# Side-chain swaps in a minibinder against a ParB N-terminal domain-containing protein

The target was a ParB N-terminal domain-containing protein from Actinomycetes.

Target sequence: MSQREFFQFLAYRWDVTKAQQIAATLPVHRFDPQPWFGWLNAVALNEEHISTVDLDRPIIAVRLREAEGNAMIIDGWHRIARAQREGVTALPIVVLSEDQEYQVRIFGGDKPGKHGS

Starting binder: QFVFFFYFYDFSDEEMYREIRLFLNRILKIADKLSKKYKREIEKLVSKARDALDKAEDADDDEEEQYYGEKIFRLGYKILQLLAEAENQ

Computed backbone of the complex, before any changes:
């Protein structure tokens, strides 16, 4: 029985399961994960999972209106950590647009819905 | 896969604001290990984020709370950008 996955950063939360469904309809690109390594200090990781994750499974990033269209990774942080350890310089990624980000946003900014609901 | 939290879908504002404070505290600990320039800049952003957090908690209506919640998010994103820059130093 599959679990619903979430990613939270501060007062914003995203439905990762829904993001994965949208990402399945989108093109897969490749990117160098190196610019993201500094973010690993702020992300909670399960150390035991890092060596076992599937690097061929696409990372999911969302473009953020709140960051002038810049991206945030909401799925794949263990893959980023593995890439750092192993010197991997290219990973698959799917990027959701600002509109798609808002669709998968559970709450945050002008999208309420977390309080007692 | 990230750690899955069962906050029982009754996640209160108080619990969320507590988690944000814990995040900001962790950021300051990381900043203590960085160069003086990055430490100073991150401390400024954390101070602004704490001020916005206090205002979000004390907000009189949903629009005010949303405004400060977005401000916290924008500041947090900038903090993470600085951490990424410092990693490359």
């Amino acid at each position: 029985m599959s679990q619903r996955e979430f990613f939270q950063f501060l007062a914003y939360r995203w439905d990762v399961t829904k993001a994965q469904q949208i990402a399945a309809t989108l093109p897969v690109h490749r990117f160098d994960p190196q610019p993201w390594f500094g973010w690993l200090n702020a992300v909670a990781l399960n150390e035991e999972h890092i060596s076992t994750v599937d690097l061929d499974r696409p990372i999911i990033a969302v473009r953020l209106r709140e960051a002038e269209g810049n991206a945030m990774i909401i799925d794949g942080w263990h893959r980023i950590a593995r890439a750092q350890r192993e010197g991997v310089t290219a990973l698959p990624i799917v990027v959701l647009s600002e509109d798609q980000e808002y669709q998968v946003r559970i709450f945050g900014g002008d999208k309420p819905g977390k309080h007692g609901s | 896969q990230f750690v899955f939290f069962f906050y029982f879908y009754d996640f209160s504002d108080e619990e969320m604001y507590r988690e944000i404070r814990l995040f900001l505290n962790r950021i300051l600990k990381i900043a203590d290990k960085l160069s003086k320039k990055y430490k100073r800049e991150i401390e400024k952003l954390v101070s602004k984020a704490r001020d916005a957090l206090d205002k979000a908690e004390d907000a009189d209506d949903d629009e005010e709370e949303q405004y400060y919640g977005e401000k916290i998010f924008r500041l947090g994103y900038k903090i993470l950008q600085l951490l990424a820059e410092a990693e490359n130093q």

All structures and changes in binding described here were computed, not measured.

## Step 1: Y77→M

The swap Y77→M, in binder helix 4, brought a large predicted loss. The tyrosine had rested against target W39, L64, A67, N70, A71 and M72 and hydrogen-bonded to the A71 backbone. With methionine, the binder could not be placed reliably, suggesting that a flexible chain was a poor substitute for the ring and its hydroxyl.

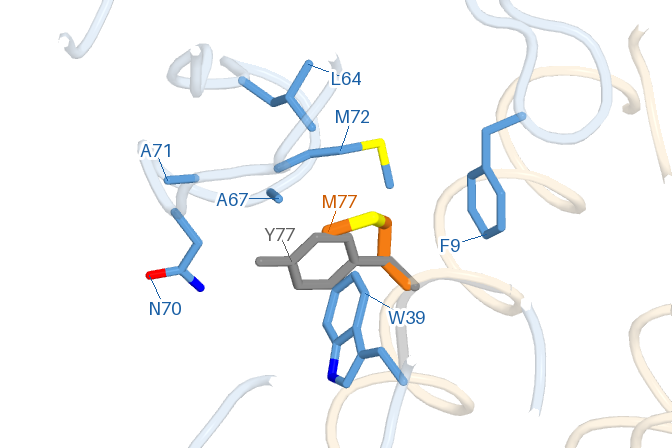
Y77→M, with the old side chain gray, the new one orange and target residues, including W39, L64 and A71, blue. Throughout, dashed lines are the polar contacts of just the one model drawn; the text follows the consensus of the predictions, so the two can differ.

## Step 2: F4→Q, E65→W and G76→T

Together, F4→Q, E65→W and G76→T sent computed binding sharply down. In helix 1, Q4 lost the phenylalanine's packing against target F6, while in helix 4, W65 met target A11 and T76 met target F9. The binder shifted, separating its F23 from target F9 and L10 and breaking its D13 hydrogen bond to target H115. Added bulk may have displaced it, but no swap was isolated.

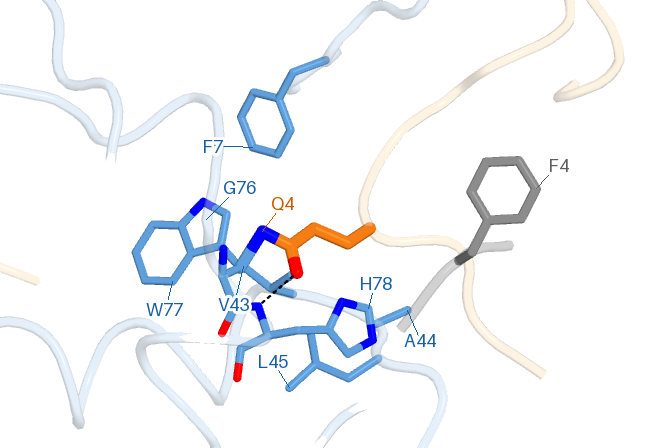
F4→Q near target F7, G76 and H78, with the old binder overlaid on the new pose.

## Step 3: I30→K

I30→K, in helix 2, came out behind in the prediction. Both side chains lay against target N41. Elsewhere, binder E87 gained a hydrogen bond to that residue and helix 4 added packing, but binder N88 lost its bond to target Q34. Placing a charge where isoleucine had packed may have outweighed the gains.

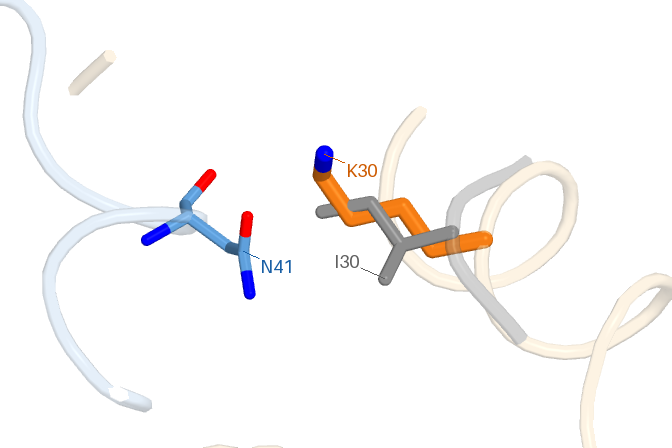
I30→K beside target N41.

## Step 4: D13→L

Computed binding went up with D13→L, in helix 2, and this design became the incumbent. Leucine gave up the aspartate's hydrogen bond and packing with target H115 and only grazed target K114 and S117, while binder F4 gained contact with target F7. These contacts did not readily explain the improvement.

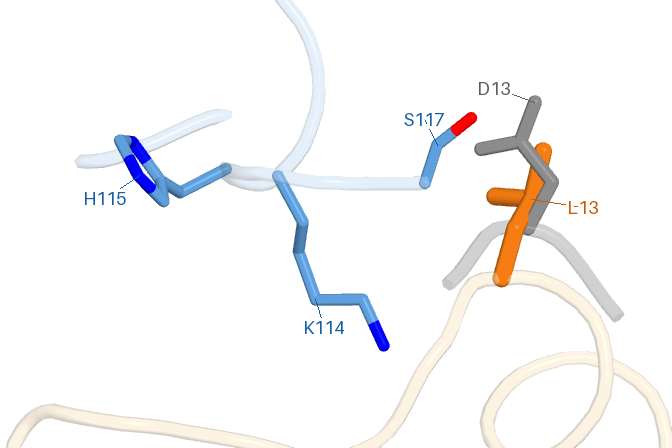
D13→L with target K114, H115 and S117.

## Step 5: Q1→E, L13→S and R26→M

The combination of Q1→E, L13→S and R26→M was predicted to weaken binding greatly. Neither the terminal E1 nor S13 held a steady target contact. In helix 2, M26 settled against target A42, which arginine had only brushed. Removing the leucine or making the binder more negative could have mattered, but the contacts left the cause unclear.

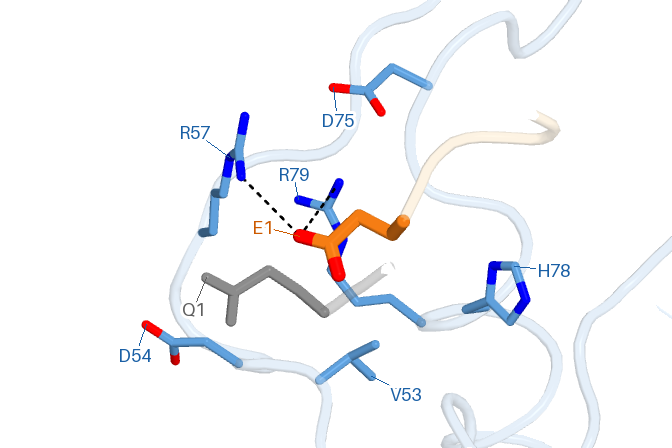
Q1→E with target D54, R57 and R79, the old binder superimposed on the new pose.

## Step 6: F5→K, F6→G and R74→K

F5→K, F6→G and R74→K left computed binding about level and were not kept. The new helix 1 residues only skimmed the target around its F6. In helix 4, K74 still leaned on target E66 but lacked the arginine's hydrogen bond to its backbone. That bond seemed dispensable, unless the other swaps compensated.

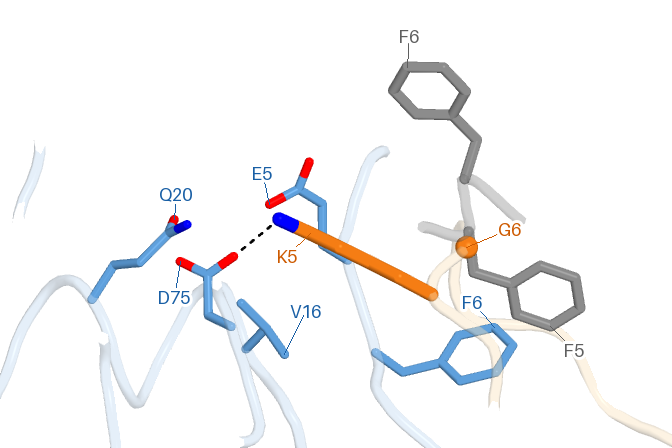
F5→K and F6→G near target E5 and F6, with the old binder overlaid on the new pose.

## Step 7: Y77→F

Y77→F produced a predicted loss. Phenylalanine preserved the packing against target W39, L64, A67, N70 and M72, but lost both contact and hydrogen bond with A71. Since only the hydroxyl had been removed, that bond probably contributed. The larger loss with methionine suggested that the ring mattered too.

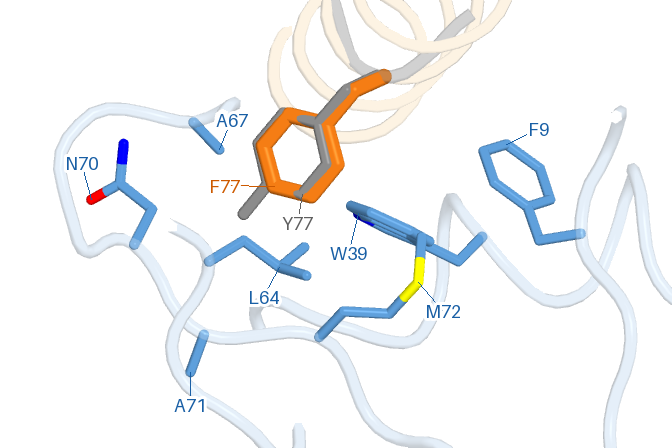
Y77→F among target W39, L64, A71 and M72.

## Step 8: M16→N

With M16→N, in helix 2, computed binding went down. Methionine's packing against target A11 gave way to a hydrogen bond with target Q8, and helix 1 contacts rearranged. An amide must shed water to enter an interface, so its new bond may not have repaid the lost nonpolar contact.

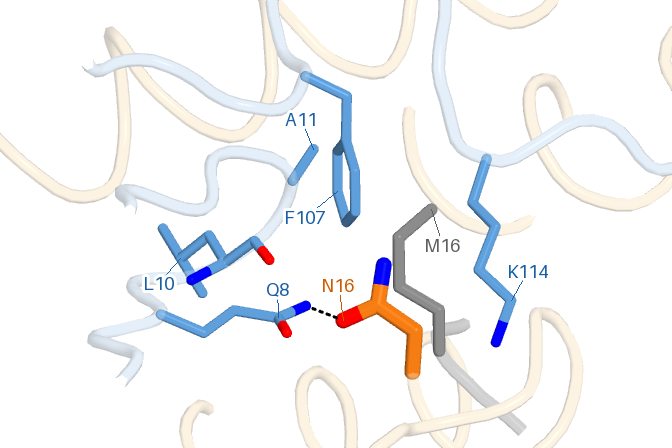
M16→N with target Q8, A11 and F107.

## Step 9: F5→L, Q66→R and E70→R

A design carrying F5→L, Q66→R and E70→R finished far behind in the prediction. Binder L5 met target F7 as binder F4 left it. In helix 4, R66 added contact with target D110, and R70 replaced a negative charge close to target E66. Although the charges looked complementary, neither arginine formed a salt bridge, and the contacts did not account for so large a loss.

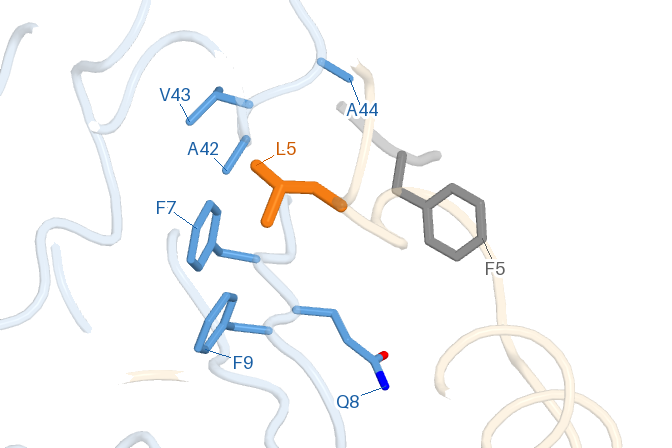
F5→L near target F7, Q8 and F9, the old binder superimposed on the new pose.

## Step 10: E87→Y

E87→Y, near the end of helix 4, was predicted to strengthen binding and joined L13 in the incumbent. Glutamate had contacted target G38. Tyrosine kept that contact, reached target F37 and hydrogen-bonded to target Q84. A ring with a polar tip plausibly suited this patch, where aromatic surface lay beside an amide.

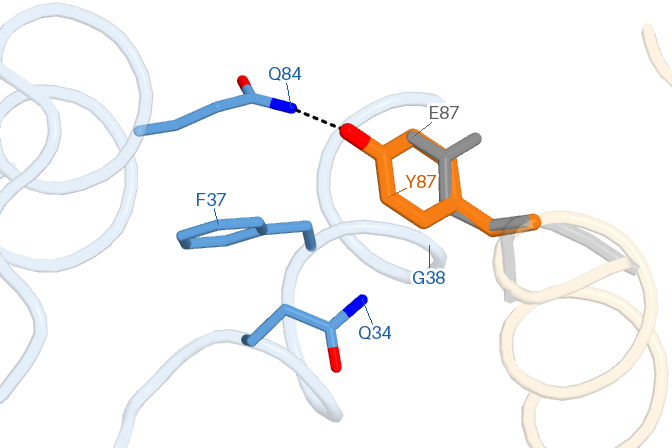
E87→Y with target F37, G38 and Q84.

## Step 11: F6→P, L80→Y and L83→K

A large predicted loss followed F6→P, L80→Y and L83→K. Proline, which has no backbone NH, lost the packing and backbone hydrogen bond that binder F6 had made with target F6. In helix 4, Y80 left target F9 and reached target W36, M72 and W77, while K83 bonded to the backbone of target G38. The binder moved, and its Y77 lost target W39. Either proline or crowding at position 80 could have been responsible.

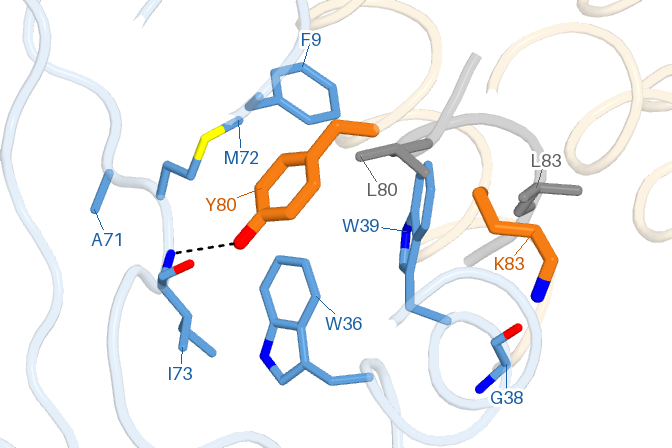
L80→Y and L83→K among target F9, W36, G38, W39 and M72.

## Step 12: A84→E

A84→E, in helix 4, lowered computed binding. Alanine had sat lightly against target P35, G38 and W39, whereas glutamate pressed on P35 and hydrogen-bonded to W39. Confining a larger, charged group there probably cost more than these contacts returned.

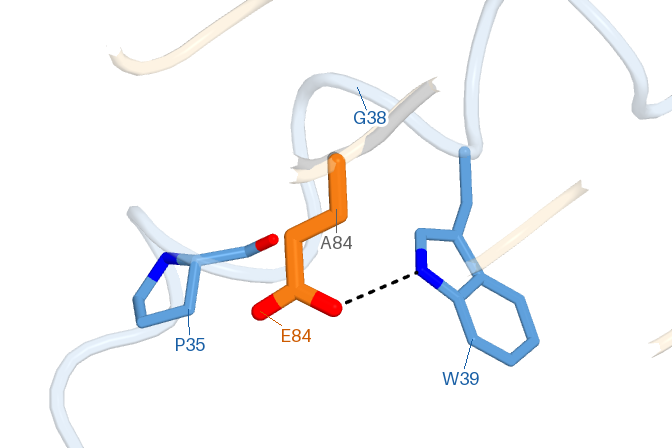
A84→E beside target P35, G38 and W39.

## Step 13: D10→N

The prediction was essentially unchanged by D10→N, in helix 1, and the incumbent stood. Aspartate had formed a salt bridge with target R13, while neutral asparagine found no lasting partner. The bridge apparently added little, as is common when water competes for the charges.

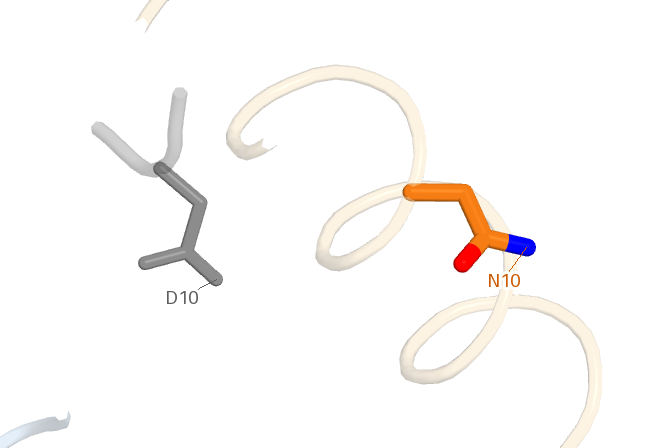
D10→N, with the old binder overlaid on the new pose and no target residue near enough to draw.

## Step 14: Q1→S

Q1→S made no appreciable difference to computed binding and was not retained. Glutamine had only grazed target A44 and serine made no steady contact, consistent with a chain end that contributed little.

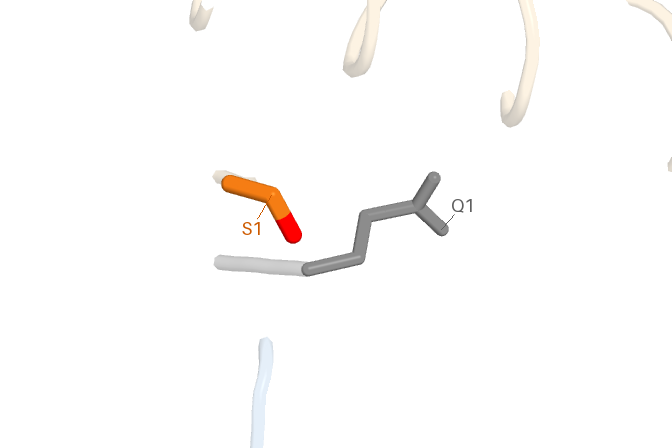
Q1→S, with no target residue close enough to show.

## Step 15: Y9→E, S12→T and F23→W

Y9→E, S12→T and F23→W came out ahead in the prediction and were all carried forward. In helix 1, E9 lost faint contacts with target F6 and R13, while T12, in the following loop, brushed target H115. In helix 2, W23 retained the phenylalanine's packing against target F9 and L10, extended it to A42 and hydrogen-bonded to that residue's backbone. The larger indole and its NH offered a plausible explanation, although the gain could be assigned only to the swaps together.

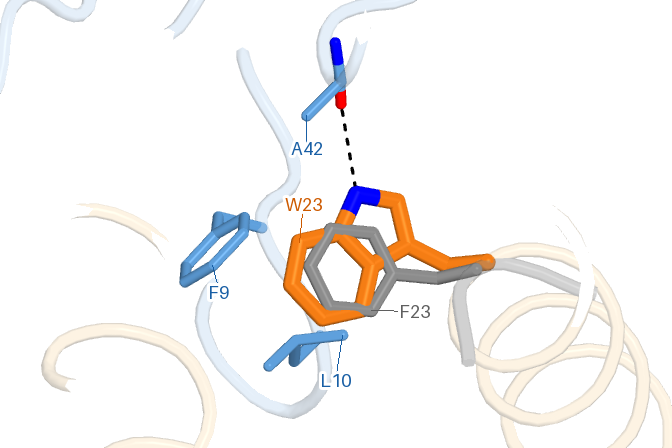
F23→W with target F9, L10 and A42.

## Step 16: N88→L

Computed binding held roughly steady with N88→L, at the end of helix 4, so asparagine stayed. A hydrogen bond to target Q34 became a packing contact, while binder F5 gained target F9 and binder M16 lost target F107. The position appeared to tolerate either chemistry.

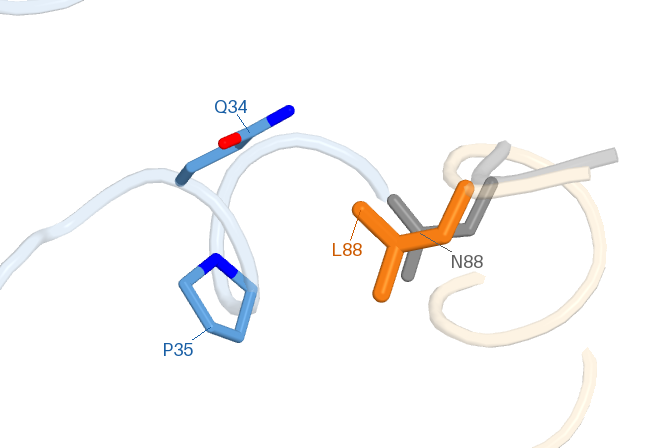
N88→L beside target Q34 and P35.

## The final design: Y9→E, S12→T, D13→L, F23→W and E87→Y

The best design emerged from step 15 and stood far ahead of the start in predicted binding, with a confidently modelled interface.

Final binder: QFVFFFYFEDFTLEEMYREIRLWLNRILKIADKLSKKYKREIEKLVSKARDALDKAEDADDDEEEQYYGEKIFRLGYKILQLLAEAYNQ

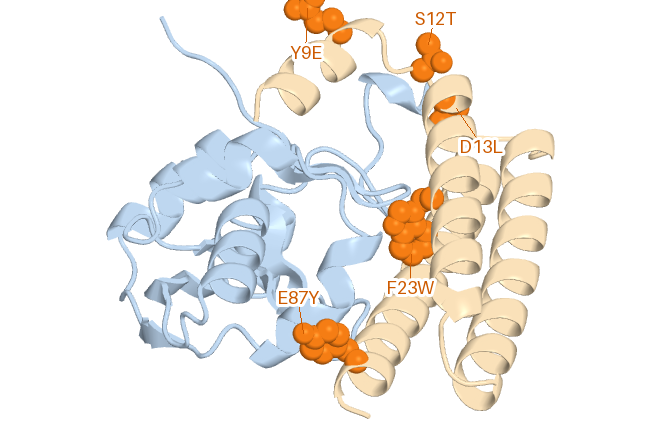
The final complex, with the target pale blue, the binder pale orange and side chains that differ from the start as orange spheres.

Binder helices 2 and 4 carried most of the interface. On helix 4, the predictions favored tyrosine at 77, bonded to the backbone of target A71, and at 87, beside target F37 and Q84. Binder I72, F73 and L80 covered nonpolar surface including target F9, L10, W14 and W39, though none was tested alone. On helix 2, the predictions preferred nonpolar L13, M16 and I30 to the polar alternatives tried, and favored W23 in company with E9 and T12.

The predictions argued against removing the hydroxyl or ring at binder position 77, and against asparagine at 16, lysine at 30 or glutamate at 84. Combinations that added bulk at 76 or 80, or arginines at 66 and 70, also fared poorly. Overall, they favored hydrogen bonds made by well-packed aromatic side chains over those gained by replacing a nonpolar residue with a polar one.